Student: The target is a thioredoxin-like fold domain-containing protein: MGIPPAKNLFQVKQRAKAILVLMHLEDCPWCHFVINEVFDPMIELKEYTDKLVIRQIEIDSSLALYDFDGSQIDGDVFAHRYNVDFYPTVLLFDARGQLLEKIIGVASEETYWTDLDKLLNKQGIL

The starting nanobody is: EVQLLESGGGEVQPGGSLRLSCAASGFTVSDRMMSWYRQAPGKQREWVSVINSDGNTDYAESVKGRFTISRDNAKNTLYLQMSSLRAEDTAVYYCTSADDDDDSEEPPETYWGQGTLVTVKP

Predicted structure:
């Protein structure tokens, strides 16, 4: 998968763009769906990448990351901070790192991208 | 070889001030994300402050307005200026160094110093 990990959200915040964090598990078919059919294609499109920084956290990895304040944590701590207990979950943040939307699971494969576009437009990002 | 050496710890009265130093070798402090952490006896290590290569800073809420992170590029040294010290600031203080790359596949690699003890008398 081509989505960069959320290794340093303090640095990502300095890009002054909205931030999308995909939270997923290794052995998760719905996670594979959103990665392969939505976000891997999306990161190749300038209309999204000009407006939005896209990152991912594989929660069942033990990899460290820096949160928006610069504190070093891991994916489990990050998930706990945002009350994420179902995967995939997408968190949408404004450029200051404040949570705007939480998209839990996959309500519909056929409308997932369109529903995401609606949220991004509603928030003024696209 | 990356090395970080903290100094400047000691005993101080409540309300006093102390400046911690972290001398760095093997890298340039202004190219890195530099942080201070602390660990009080019997407690988990906690983040205190950060300064990145662009000079952006942030602080833990418990120290905002009292502590200032800074660096001297000519001396390749990170500082923590502490003022209005309280008993709860007693801890071993650690400096850390990490790259500020935010988009590679590589996990963050953080280097830690050995720490310097700060004791604020009750």
């Amino acid at each position: 998968m081509g989505i960069p990990p959320a290794k340093n959200l303090f640095q990502v915040k300095q890009r002054a763009k909205a931030i999308l964090v995909l939270m997923h598990l290794e052995d998760c078919p719905w996670c594979h769906f959103v990665i392969n059919e939505v976000f891997d294609p999306m990161i190749e499109l300038k209309e999204y990448t000009d407006k939005l920084v896209i990152r991912q956290i594989e929660i069942d990895s033990s990899l460290a990351l820096y949160d928006f304040d610069g504190s070093q944590i891991d994916g489990d701590v990050f998930a706990h901070r945002y009350n994420v207990d179902f995967y995939p979950t997408v968190l949408l943040f404004d450029a200051r790192g404040q949570l705007l939307e939480k998209i839990i699971g996959v309500a519909s494969e056929e409308t997932y991208w369109t529903d995401l576009d609606k949220l991004l437009n509603k928030q003024g990002i696209l | 070889e990356v090395q970080l050496l903290e100094s400047g710890g000691g005993e101080v009265q409540p309300g006093g001030s102390l400046r911690l130093s972290c001398a760095a070798s093997g890298f340039t402090v202004s190219d890195r994300m530099m942080s201070w952490y602390r660990q009080a006896p019997g407690k988990q290590r906690e983040w205190v402050s950060v300064i990145n290569s662009d000079g952006n800073t942030d602080y833990a809420e418990s120290v905002k307005g009292r502590f200032t992170i800074s660096r001297d590029n000519a001396k390749n040294t990170l500082y923590l200026q502490m003022s209005s010290l309280r008993a709860e600031d007693t801890a071993v203080y650690y400096c850390t160094s990490a790259d500020d790359d935010d988009d590679s596949e590589e996990p963050p690699e953080t280097y830690w110093g050995q720490g310097t003890l700060v004791t604020v008398k009750p």

How does it sit?

Tutor: The structures and all effects on binding are a prediction model's presumably reasonable guesses, not measurements. Numbering is sequential along each chain, not by antibody convention.

The binder's acidic CDR3 forms salt bridges with target K7, R15 and R55. Binder M33 in CDR1 joins V50, N52 and N56 in CDR2 around target F10, on a helix. Binder A98 and P108 meet target Y66, on a strand, while framework Y37 and W47 cover the target's D69 to Q72.

Student: With that as the parent, what does N52Y do?

Tutor: N52 lies against target F10 and Q11, hydrogen-bonding to Q11. The mutant ranks far lower and cannot be placed reliably. Tyrosine may be too large to reproduce the small amide's fit.

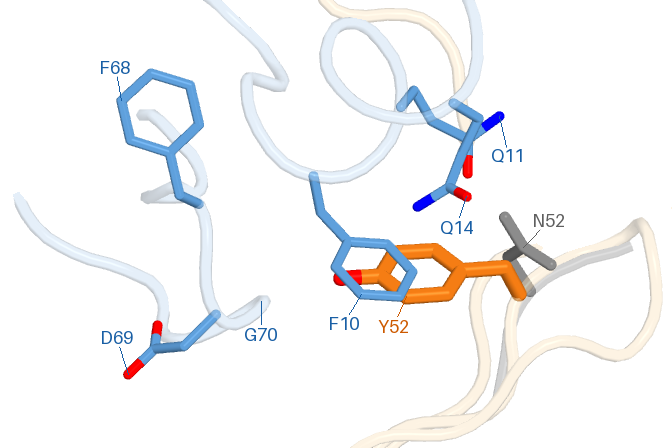
N52Y overlaid on the parent's pose near target F10 and Q11, with the old side chain gray, the new orange and target residues blue. Throughout, dashed lines are the polar contacts of just the one model drawn; the text counts only contacts that most of the models share.

Student: What about D101Y?

Tutor: D101 rests on target K7 and forms a salt bridge with it. The change greatly impairs predicted binding, leaving no trustworthy pose. A neutral ring presumably cannot replace the charge pairing.

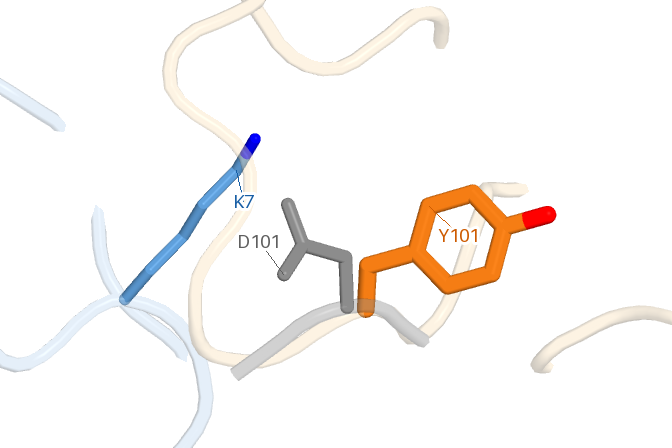
D101Y beside target K7.

Student: And N52H?

Tutor: This again replaces the amide that bonds to target Q11, and it ranks far lower, with its placement uncertain. Histidine can form hydrogen bonds, so size and geometry probably matter as well as polarity.

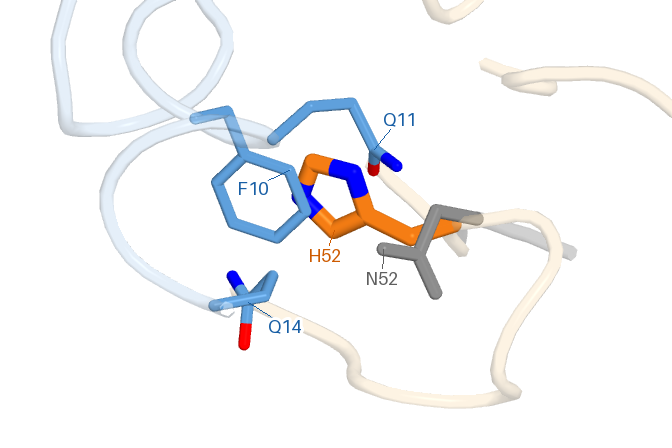
N52H overlaid on the parent's pose near target F10, Q11 and Q14.

Student: How does D103S/E105D fare?

Tutor: D103 touches target P4 and pairs with R15, while E105 grazes target M1 and P5. The mutant ranks lower. S103 only brushes target P4, P5 and R55, and D105 skims P5. The lost salt bridge is a plausible cause, though neither change is isolated.

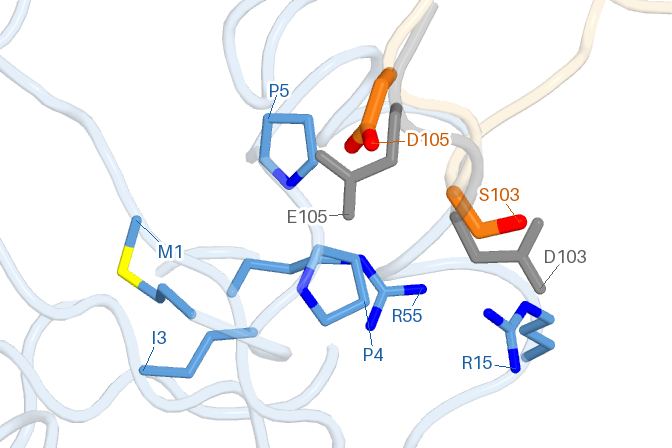
D103S/E105D with target M1, P4, P5, R15 and R55.

Student: What happens with N52L/P107F?

Tutor: N52 holds target F10 and Q11, whereas P107 makes only glancing contact with target K7 and L63. Predicted binding is severely impaired, and no dependable pose emerges. Leucine is close to asparagine in size but lacks its hydrogen-bonding amide, although the phenylalanine could also be responsible.

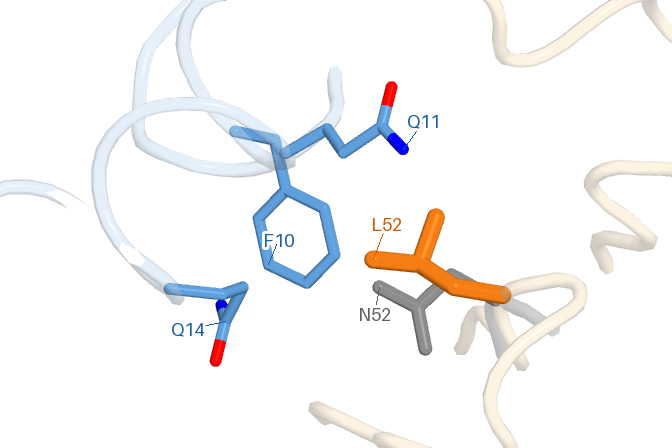
N52L near target F10, Q11 and Q14.

Student: And V50L/D100T?

Tutor: V50 sits against target F10, and D100 contacts target Q11, with a backbone hydrogen bond. This pair ranks far below the parent. Without a reliable pose, contacts cannot explain why; crowding at F10 and a disturbed CDR3 are both possible.

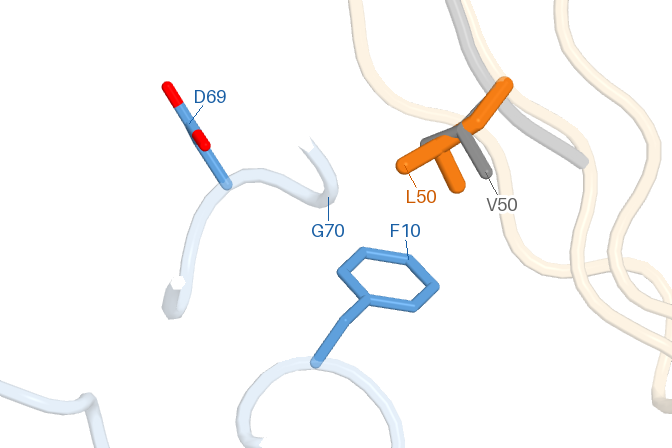
V50L overlaid on the parent's pose near target F10, D69 and G70.

Student: What does N56L do?

Tutor: N56 leans on target F10 and Q14. The change impairs predicted binding. Leucine touches the same two residues, and binder D58 gains contact with F10, so the contacts offer no clear explanation.

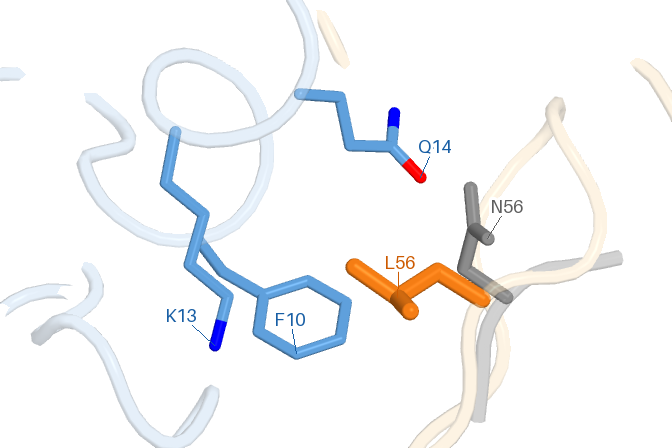
N56L with target F10, K13 and Q14.

Student: What about P108L?

Tutor: P108 lies against target K7, A64 and Y66. The mutant ranks higher and becomes the parent. Leucine keeps those partners and adds target L65 and Q72. Its longer hydrophobic side chain probably covers the strands more fully, outweighing the loss of binder M33's contact with target G70 and binder T110's hydrogen bond to Y66.

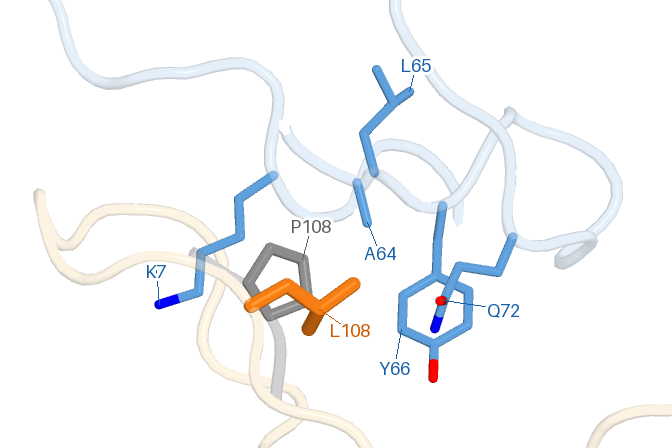
P108L among target K7, A64, L65, Y66 and Q72.

Student: And D58G on that parent?

Tutor: Here D58, in CDR2, presses on target F10. The change is predicted to improve binding and is carried forward. Glycine scarcely reaches target F10 and D69, while binder N52 gains packing against target Q11. Removing a negative charge near D69 may relieve repulsion.

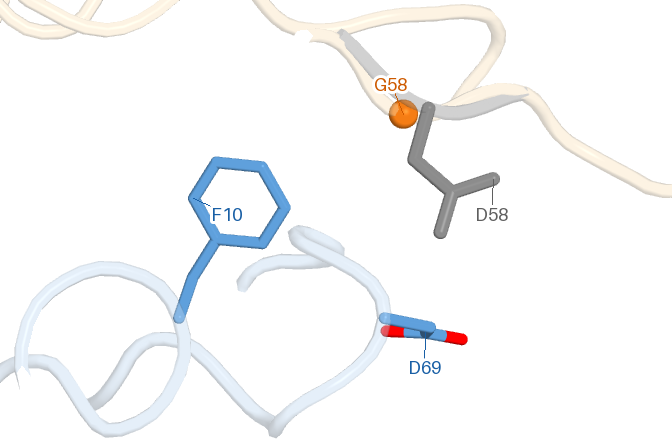
D58G near target F10 and D69.

Student: How does D100E/E105W compare?

Tutor: D100 touches and hydrogen-bonds to target Q11, while E105 just skims target M1 and P5. The mutant ranks higher, so both changes join the parent. E100 keeps the Q11 contacts and adds a backbone hydrogen bond to target N8. W105 spreads across target M1 through P5. A broad ring plausibly suits that mostly nonpolar loop, but either change could supply the gain.

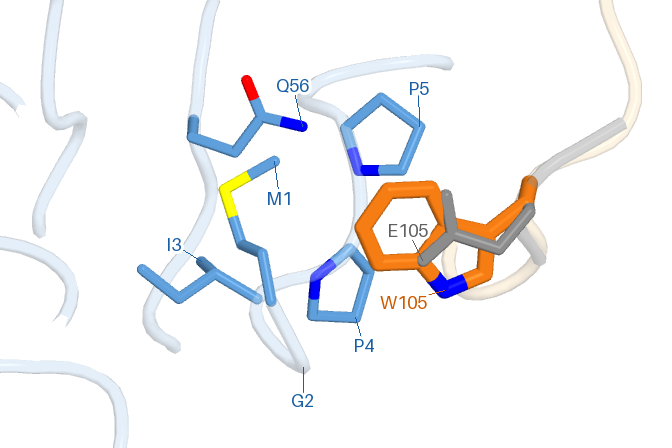
E105W with target M1 through P5 and Q56.

Student: What about A98K?

Tutor: A98 sits against target Y66. The mutant ranks far lower. Lysine keeps that contact and even hydrogen-bonds to Y66, but binder M33 loses target F10, binder W47 loses target D69, and binder Y37's bond shifts off the backbone of target Q72. The long side chain seems to displace the surrounding interface.

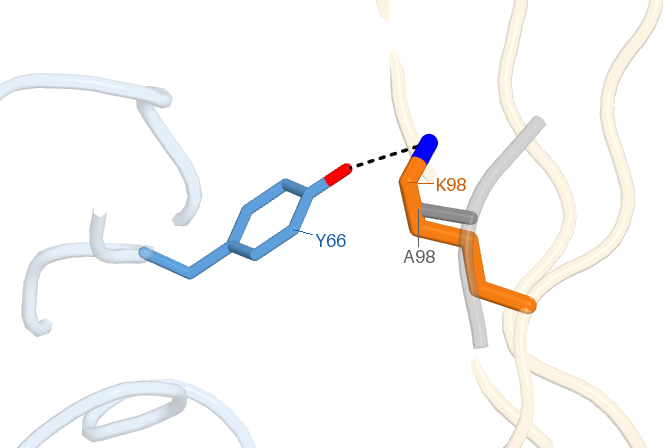
A98K beside target Y66.

Student: And the reversal, L108P?

Tutor: L108 spans target K7, A64, L65, Y66 and Q72. Restoring proline is predicted to impair binding. It reaches only K7 and Y66, and binder E100 loses its bond to target N8, supporting the idea that leucine's reach matters.

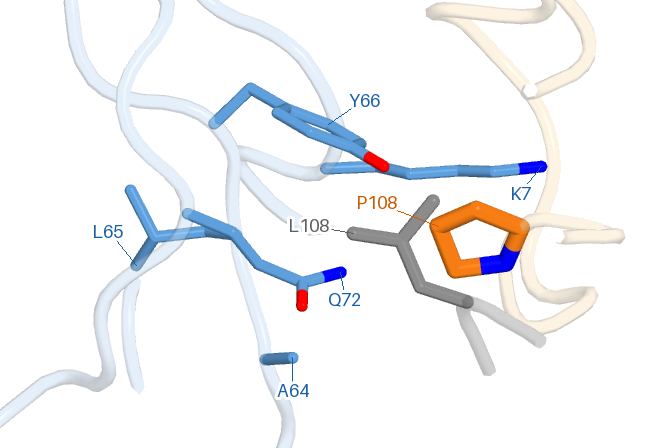
L108P among target K7, A64, L65, Y66 and Q72.

Student: What does S104F do?

Tutor: S104 hydrogen-bonds to target K7. This mutant ranks below the parent. Phenylalanine rests on K7 without that bond, and binder D101's salt bridge to it disappears. The lysine's charged tip apparently favors small polar neighbors.

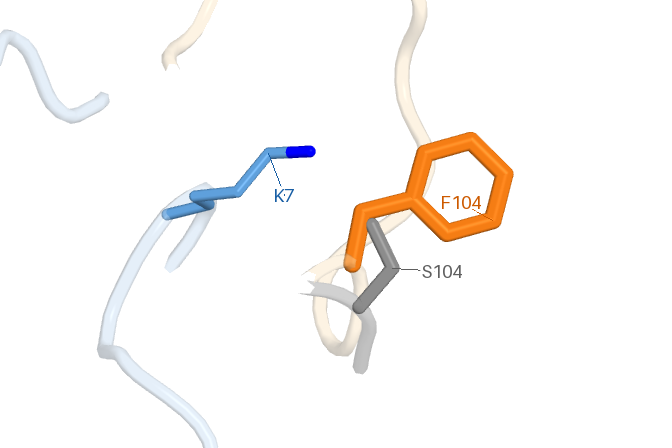
S104F beside target K7.

Student: How about D103I/T110P?

Tutor: In this parent D103 only grazes target P4 and R55, while T110 hydrogen-bonds to target Q72. Predicted binding is greatly impaired. Both new residues make only faint contacts, binder Y37 loses its bond to Q72's backbone, and binder A98 leaves target Y66. Proline removes a hydroxyl and may distort the base of CDR3, but isoleucine could share the blame.

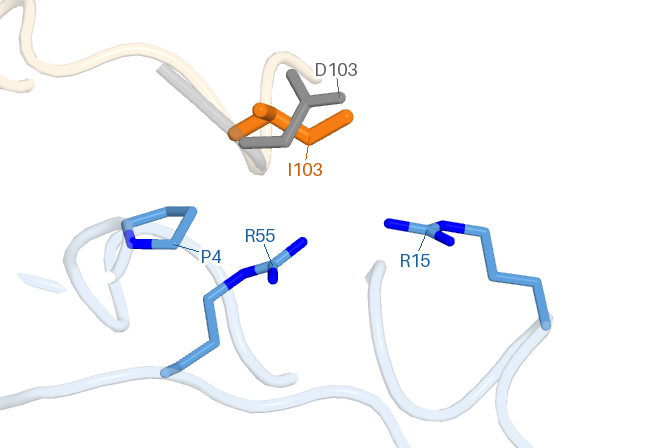
D103I near target P4, R15 and R55.

Student: And M33L/N56S?

Tutor: M33 touches target F10, Q11 and Y66; N56 meets target F10 and hydrogen-bonds to Q14. The pair ranks far lower, with no credible placement. Both replacements are shorter and may fail to reach their partners, though their effects cannot be separated.

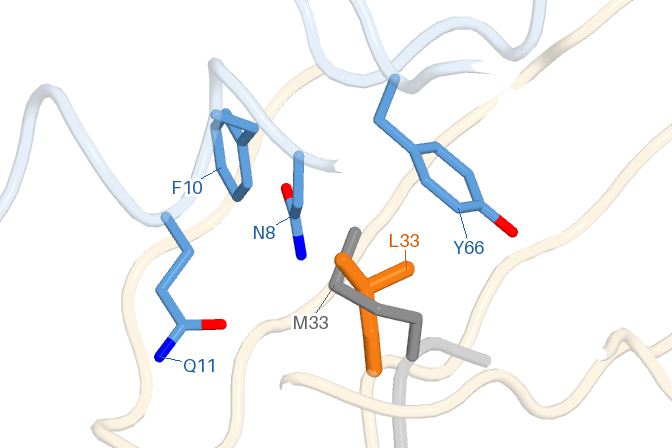
M33L with target N8, F10, Q11 and Y66.

Student: What happens with D102Y?

Tutor: D102 contacts target N8, Q11 and V12 and forms salt bridges with R15 and R55. The mutant ranks lower. Tyrosine lies against Q11, V12 and R15 and retains a backbone hydrogen bond to R55, but that packing probably cannot repay the lost salt bridges.

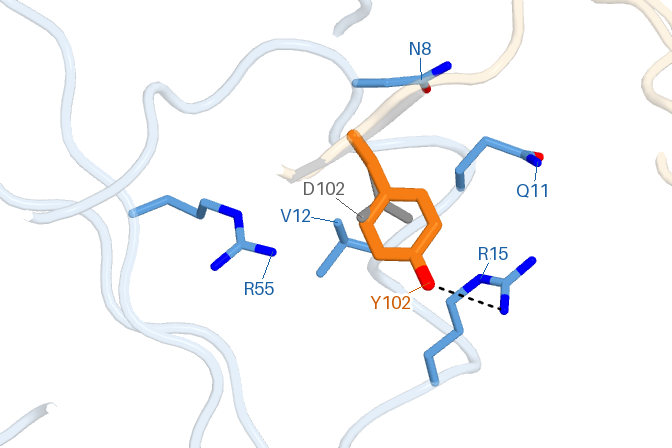
D102Y among target N8, Q11, V12, R15 and R55.

Student: Which design ranks highest overall?

Tutor: The one carrying D58G/D100E/E105W/P108L, which ranks far above the start and has a confidently predicted interface: EVQLLESGGGEVQPGGSLRLSCAASGFTVSDRMMSWYRQAPGKQREWVSVINSDGNTGYAESVKGRFTISRDNAKNTLYLQMSSLRAEDTAVYYCTSADEDDDSWEPLETYWGQGTLVTVKP

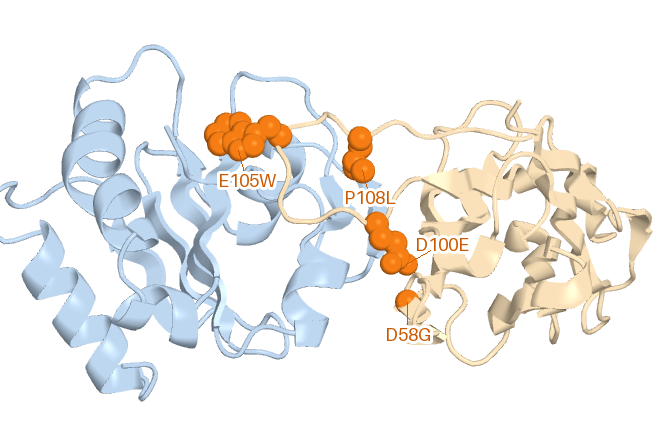
The whole final complex, target pale blue and binder pale orange, with side chains differing from the start as orange spheres.

Student: What does this target want from a binder?

Tutor: The predictions favor acidic and small polar side chains facing its positive charges: binder D101 and S104 at target K7, and binder D102 at target R15 and R55. Around target F10 and Q11, they favor keeping binder N52, within a patch formed with M33, V50 and N56, and glycine over aspartate at binder position 58.

Hydrophobic reach is favored at binder L108, along the target's strands. Binder W105 on the target's N-terminal loop and binder E100 at target N8 and Q11 are supported only as a pair. Binder A98 appears best kept small against target Y66, with binder Y37 and T110 bonding to target Q72.

The predictions argue against aromatic rings at binder positions 52, 101, 102 and 104, and against gaining one local contact at the expense of the surrounding interface.